User: How does a nanobody grip a surface where oily side chains, which favor burial, lie among charged ones that favor water? My target is the DUF6894 domain-containing protein from Methylobacterium, possibly just one domain of it.

Target sequence: MPRFFGHMHTPAGIEVDRTGLEFPSFEAAYLAICQCIMEIMSEADVRKILPERCWFEITDAAGRCLMKVPFAEAVEQALRALRDAARR

Starting nanobody: QVQLVESGGGSVQAGGSLRLSCAASGTISRTRAYGWFRQAPGKEREGVAALRIALGVTYYADSVKGRFTVSLDNAKNTVYLQMNSLKPEDTALYYCAARTRFSFNLLDKEKYDYWGQGTQVTVSA

In silico complex, binder last:
């Protein structure tokens, strides 16, 4: 399985992911990062660090950036999914 | 602070099963994830399995995927590692760990703040 790395960018600096995790696809890695963002955003103290200035950078094993996932977009996607489920 | 106490280690023949337990106590409301790590003699401590508490999402090292299962009993604040189809290569000192900081990679030992003393697992051929 391919290995993906998730680096967290904040105004205070970058939390570098040095080991990564294996996923069956990039989409699976992306969903795991969205779940991580939602967990981080559930903490009141973390919300004070300006989530509009935070994002995850997903890279492959060669260090190539595959996607940048802003915290705000991940939260909006999760909220949209909840509204869609509630409308059913 | 967080205290972690492992139990359930022992000796078993290859192909056997063991279940490790890790009782967590102290200021656990700030804990975001639990992880299981192992260290064989002469080797680096490596991540085995981990669980994000809030979402219940689990992560596994390739070497144990499909054989090991991590779980959490919230009522008892106890983390389990069910180990099936054990191999001699699984012989190691197994550690429970807890983290209060966020990051993507739950198998990174350097992101864990609290550690148990470990429980020995020995798998004979």
């Amino acid at each position: 399985m391919p290995r993906f790395f998730g680096h967290m960018h904040t105004p205070a600096g970058i939390e570098v992911d040095r080991t990564g995790l294996e996923f069956p696809s990039f989409e699976a890695a992306y969903l795991a990062i969205c779940q991580c963002i939602m967990e981080i955003m559930s903490e009141a103290d973390v919300r004070k660090i300006l989530p509009e200035r935070c994002w995850f950078e997903i890279t492959d094993a060669a260090g190539r950036c595959l996607m940048k996932v802003p915290f705000a977009e991940a939260v909006e996607q999760a909220l949209r999914a909840l509204r869609d489920a509630a409308r059913r | 602070q967080v205290q972690l106490v492992e139990s359930g280690g022992g000796s078993v023949q290859a192909g056997g099963s063991l279940r490790l337990s890790c009782a967590a106590s102290g200021t656990i409301s700030r804990t975001r994830a639990y992880g299981w790590f192992r260290q064989a003699p002469g080797k680096e401590r490596e991540g085995v399995a981990a669980l994000r508490i809030a979402l219940g999402v689990t992560y596994y090292a390739d070497s144990v995927k499909g054989r090991f299962t991590v779980s959490l009993d919230n009522a008892k604040n106890t983390v389990y590692l069910q180990m099936n189809s054990l191999k001699p290569e699984d012989t190691a000192l197994y550690y429970c760990a807890a983290r209060t900081r966020f990051s993507f990679n739950l198998l990174d030992k350097e992101k864990y703040d609290y550690w148990g003393q470990g429980t020995q697992v020995t798998v004979s051929a």

Model: It has to cover the nonpolar groups without stranding charges away from water or a partner. All the structures and outcomes here are predicted by a model, with no experiment behind them. Numbering is sequential along each chain, not by an antibody scheme. Each mutant is made from, and compared with, the template, meaning the best design so far.

User: What does N105I do in the binder's CDR3?

Model: The starting nanobody has no reliable placement on the target, so the partners of its Asn105 are unknown. The mutant is inferior by the score and is dropped. Its placement is also uncertain, so contacts cannot explain why.

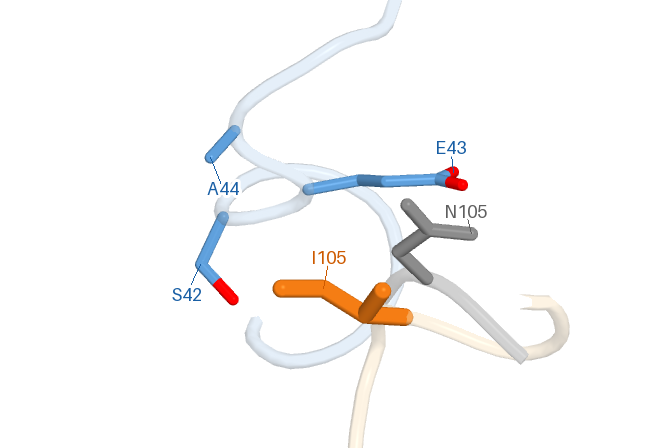
N105I is shown near target Ser42, Glu43 and Ala44, with the old binder overlaid on the new pose, the old side chain gray, the new one orange and target residues blue. The close-ups each come from a single predicted structure, whose polar contacts are dashed; the text counts only contacts that most of the models share.

User: What about L55A in CDR2, with F102L and F104Y in CDR3?

Model: None of the three old residues has dependable contacts. Predicted binding is about the same, and the template stays. Two smaller side chains and an added hydroxyl leave the binding mode unresolved.

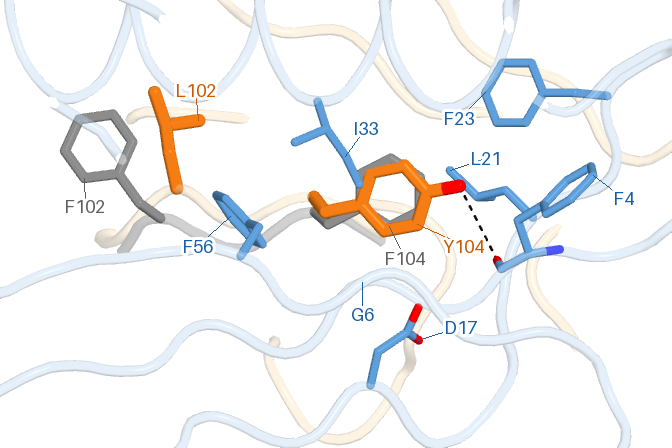
F104Y and F102L are shown with target residues including Phe4, Leu21, Phe23 and Ile33.

User: And R32H in CDR1, with L107T and K111M in CDR3?

Model: What binder Arg32, Leu107 and Lys111 touch is unclear. This mutant comes out behind in the prediction. It gives up two positive charges and a leucine, but with no settled pose I cannot say which loss matters.

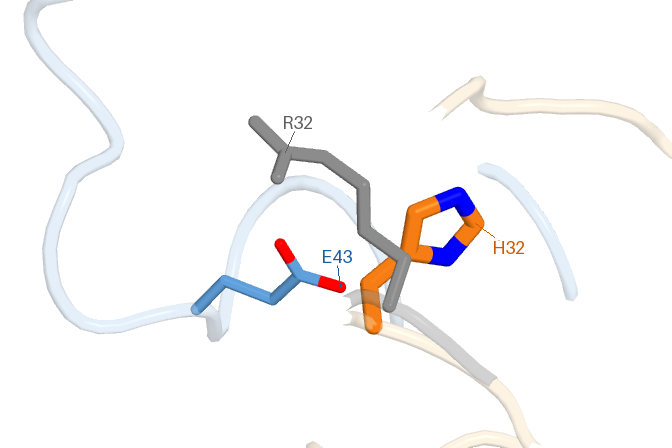
R32H appears beside target Glu43, with the old binder overlaid on the new pose.

User: How does F104I fare alone?

Model: Binder Phe104 has no assignable partners in this template. With isoleucine, predicted binding is weaker. The ring may offer something a branched chain lacks, though the pose remains too doubtful to show what.

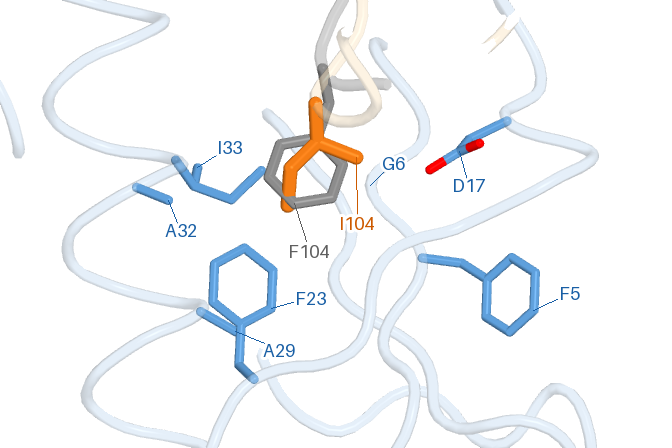
F104I is shown among target residues including Phe5, Gly6, Phe23 and Ile33.

User: Suppose F102D and D108F are combined.

Model: The surroundings of binder Phe102 and Asp108 are likewise uncertain. Exchanging ring and acid within CDR3 is inferior by the score. No trustworthy interface emerges to explain it.

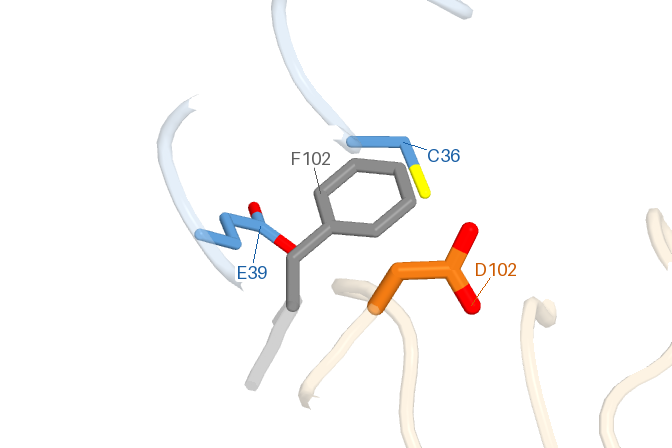
F102D appears near target Cys36 and Glu39, with the old binder overlaid on the new pose.

User: What happens with L107Q and D108T?

Model: These CDR3 neighbors, Leu107 and Asp108, have no established contacts. The mutant falls behind in the prediction, again without a pose worth interpreting. The starting sequence remains the template.

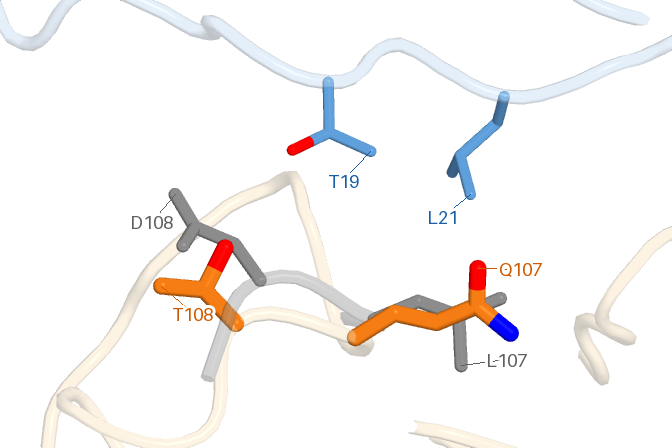
D108T and L107Q are shown with target Thr19 and Leu21.

User: What does A54L do in CDR2?

Model: Binder Ala54 has no known partner. Predicted binding is far stronger, and this mutant becomes the template. The nanobody now takes a credible pose, with its Leu54 against Glu39 on a target helix. Glutamate has nonpolar carbons beneath its charged tip, so a longer hydrophobic side chain plausibly finds purchase there, at least in this background.

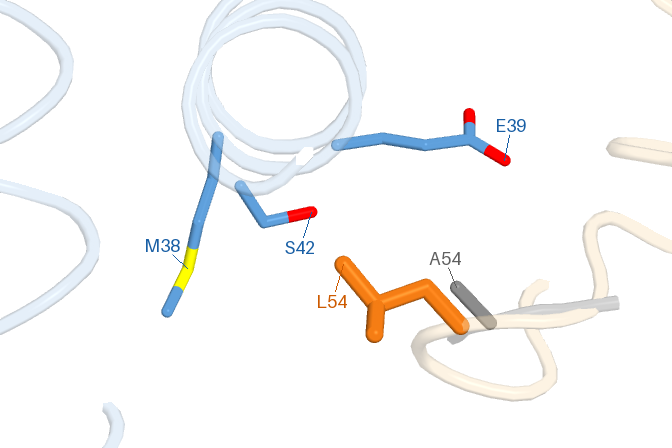
A54L is shown with target Met38, Glu39 and Ser42.

User: And F102A on that template?

Model: Binder Phe102 lies against target Glu39, Ile40 and Glu43. The mutant comes out far behind in the prediction and is discarded. Alanine still reaches target Glu39 and Ile40 but not Glu43. Although a few contacts form elsewhere, binder Tyr59 loses its hydrogen bond to the backbone of target Glu22. The ring seems to help seat this particular template on the helix.

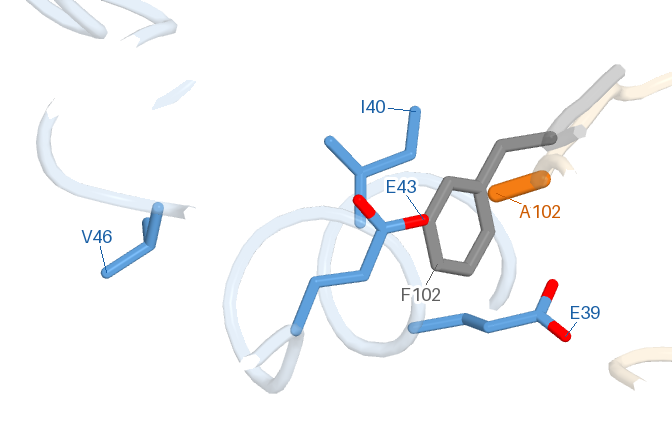
F102A is shown with target Glu39, Ile40, Glu43 and Val46.

User: How about R52F with F102I?

Model: Binder Arg52, in CDR2, touches target Cys36 and forms a salt bridge with Glu39, while binder Phe102 covers target Glu39, Ile40 and Glu43. The pair is inferior by the score. The new Phe52 keeps the packing but cannot pair with a charge, and the new Ile102 misses target Glu43. Binder Tyr59 also lets go of target Glu22 and Phe23. Either mutation could be responsible.

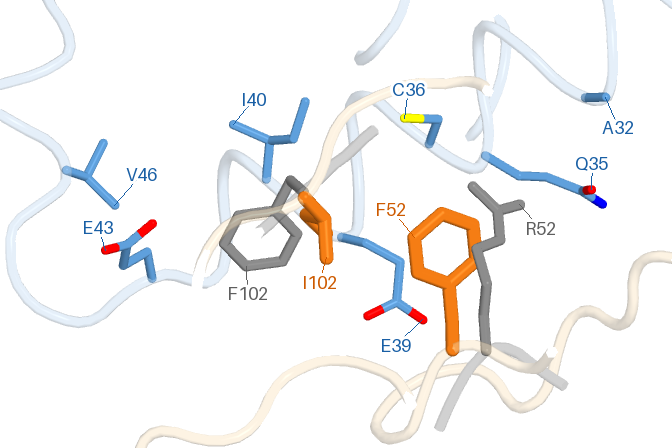
F102I and R52F are shown with target residues including Cys36, Glu39, Ile40 and Glu43.

User: What about R99D, F102A and N105D together in CDR3?

Model: Binder Arg99 has no persistent contact, and Phe102 rests on the helix as before. Binder Asn105 touches target Leu21 and hydrogen-bonds to Asp17, Thr19 and the Gly20 backbone. The mutant is superior by the score, so all three mutations carry forward.

The new Asp105 bonds to target Thr19 and the backbones of Thr19 and Gly20, despite the nearby negative charge of Asp17. Binder Ala102 touches only target Glu39. Binder Arg52 loses its salt bridge, while new ones link binder Arg30 to target Glu43 and binder Asp62 to target Arg3. Since F102A alone is harmful, one or both aspartates apparently compensate, perhaps by reseating the loop.

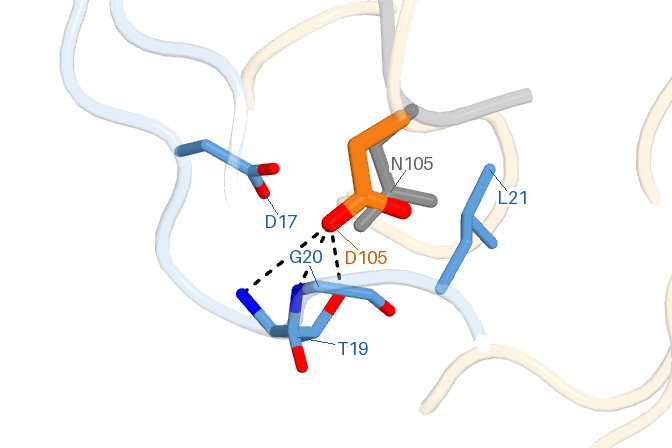
N105D is shown with target Asp17, Thr19, Gly20 and Leu21.

User: What does V57T do?

Model: Binder Val57, in CDR2, makes no lasting contact with the target. Predicted binding is far weaker, and the template is retained. The pose becomes unreliable although only a methyl is exchanged for a hydroxyl, which the contacts do not explain.

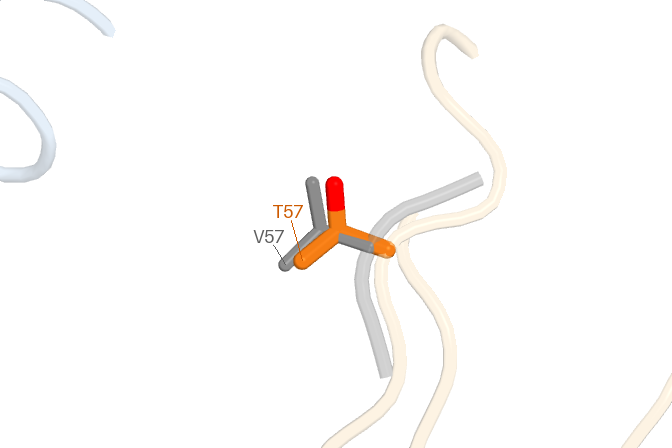
V57T is overlaid on the template's pose, with no target residue close enough to draw.

User: And F104Y with L107F?

Model: Binder Phe104 nestles among target Phe5, Gly6, Phe23, Ile33, Cys36 and Phe56, and binder Leu107 leans on target Leu21. This mutant is far inferior by the score and has no dependable placement. A hydroxyl may be costly in that oily pocket, or a ring at binder position 107 may be too bulky, but the effects cannot be separated.

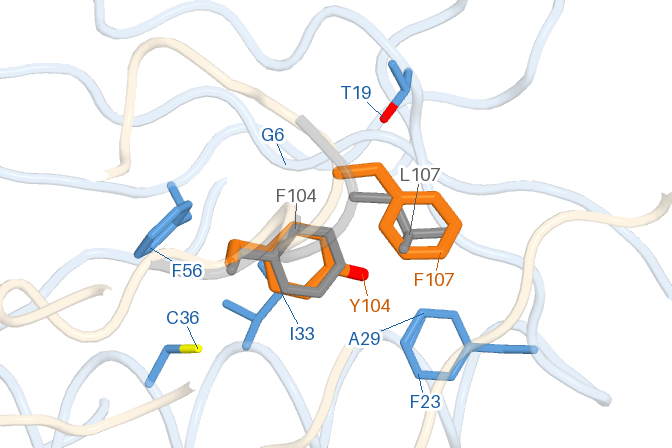
F104Y and L107F are overlaid on the template's pose, near target residues including Thr19, Phe23, Ile33 and Phe56.

User: What if L54A restores the original alanine?

Model: Binder Leu54 currently rests against target Gln35 and Glu39. The reversion comes out ahead in the prediction and becomes the template. Alanine only grazes those two residues, so added packing there cannot be the reason. The leucine's earlier benefit seems to depend on context, and the altered CDR3 may favor a seating with less room for it.

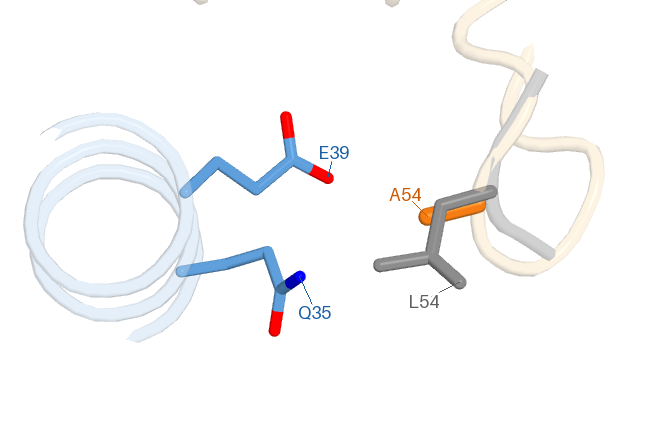
L54A is shown with target Gln35 and Glu39.

User: How do A102F, D105N and K111E fare together?

Model: Binder Ala102 now touches target Glu39 and Ile40, binder Asp105 bonds to target Thr19 and Gly20, and binder Lys111 bonds to the backbone of target Val16. Predicted binding is much weaker, so none is kept. With the pose uncertain, new contacts cannot be read. Binder Glu111 might be repelled by nearby target acids, but the two reversions could also contribute.

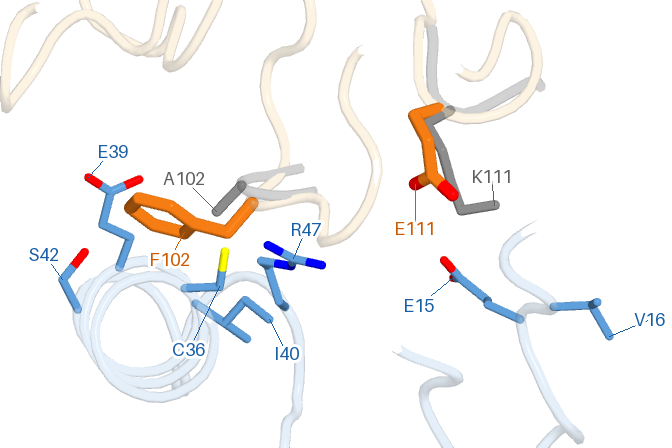
A102F and K111E are overlaid on the template's pose, near target residues including Glu15, Val16, Glu39 and Ile40.

User: What about Y59K in CDR2?

Model: Binder Tyr59 covers target Leu21 and Phe23. The lysine mutant lands far behind in the prediction and lacks a credible pose. A flexible, charged chain is probably a poor substitute for a flat ring on this nonpolar patch.

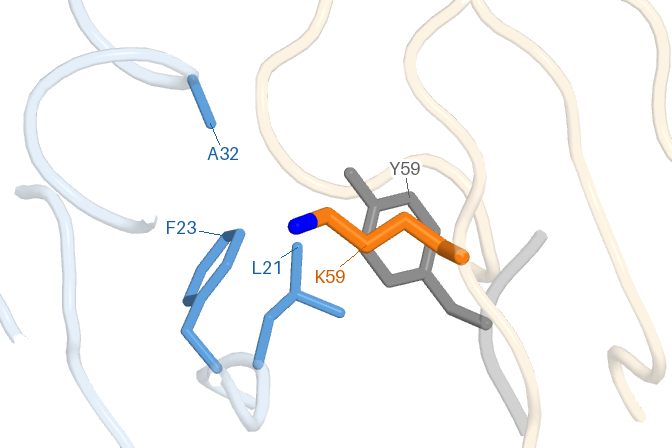
Y59K is shown with target Leu21, Phe23 and Ala32.

User: And Y59L with D105N?

Model: Binder Tyr59 starts on that same patch, and binder Asp105 on the target loop around Thr19. By the score, the mutant is far inferior. The new Leu59 finds no stable partner, while the new Asn105 bonds to target Asp17, Thr19 and the Gly20 backbone. Binder Arg52 regains its salt bridge, but those from binder Arg30 to target Glu43 and binder Lys65 to target Glu22 disappear. Loss of the ring would fit Y59K too, though it is not isolated here.

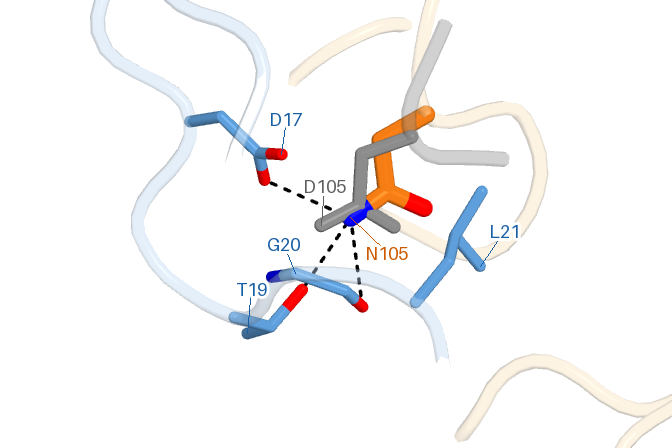
D105N is shown with target Asp17, Thr19, Gly20 and Leu21.

User: What does R101N do in CDR3?

Model: Binder Arg101 uses its backbone to hydrogen-bond with target Arg47. Predicted binding is far weaker, and the template stands. Asparagine holds no regular contact, the nanobody shifts, and its Phe104 separates from target Cys36. Since asparagine has the same backbone groups, the side chain probably acts indirectly, perhaps through loop shape.

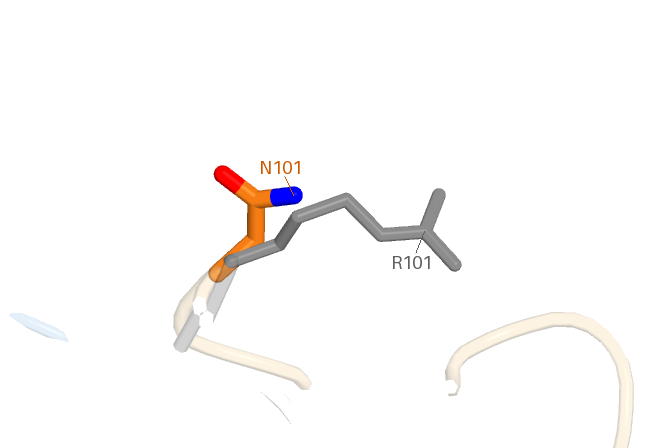
R101N is shown with the old binder overlaid on the new pose and no target residue within drawing range.

User: How about I28T with V57T?

Model: Neither Ile28 in CDR1 nor Val57 in CDR2 consistently touches the target. The pair comes out ahead in the prediction and is adopted. Neither threonine engages the target steadily, but binder Arg32, Ala54 and Leu55 gain packing against target Glu39, Gln35 and Ala32, respectively. Binder Phe104 loses target Phe56, and binder Asp105 loses target Gly20. V57T alone is strongly unfavorable in an earlier template, so I28T, the restored Ala54 or both may change its effect. The contacts do not reveal how.

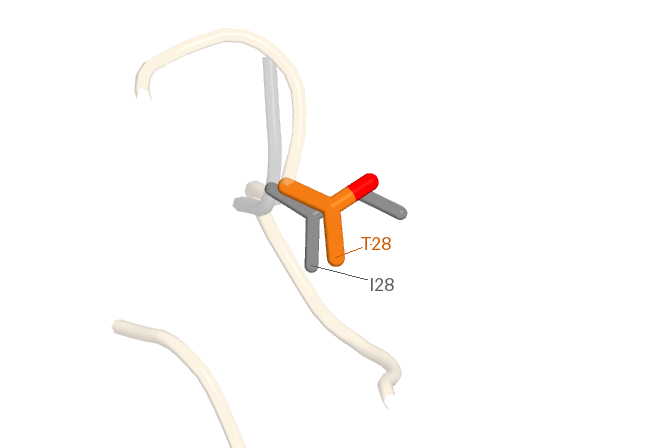
I28T is shown with the old binder overlaid on the new pose and no target residue near enough to include.

User: Which design is best overall?

Model: The one carrying I28T, V57T, R99D, F102A and N105D. Its predicted binding is far stronger than the starting nanobody's, and its interface is modelled with confidence.

Final sequence: QVQLVESGGGSVQAGGSLRLSCAASGTTSRTRAYGWFRQAPGKEREGVAALRIALGTTYYADSVKGRFTVSLDNAKNTVYLQMNSLKPEDTALYYCAADTRASFDLLDKEKYDYWGQGTQVTVSA

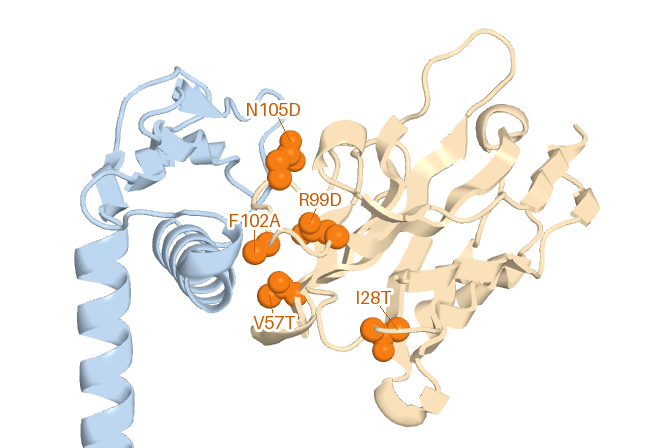
The whole final complex shows the target in pale blue and the binder in pale orange, with side chains that differ from the start as orange spheres.

User: So what does this target want from a binder?

Model: The predictions favor a nonpolar center. Binder Phe104 sits among target Phe5, Gly6, Phe23, Ile33 and Cys36, binder Tyr59 lays a ring over target Leu21 and Phe23, and binder Leu107 also covers target Leu21. Along the helix, they favor binder Leu55 and small residues at positions 54 and 102, though those alanines are supported only alongside Asp99 and Asp105, whose separate roles are unresolved.

Around that center, the favored design pairs charges: binder Arg30 and Arg32 with target Glu43, binder Lys65 with target Glu22, and binder Asp62 with target Arg3. It also keeps binder Arg101, whose backbone meets target Arg47.

The predictions argue against lysine at binder position 59 and asparagine at 101 and, less cleanly, against leucine at 59 or enlarging 104 and 107 together. They also discourage judging a mutation in just one background, since changes at binder positions 54, 57 and 102 fare differently in different company.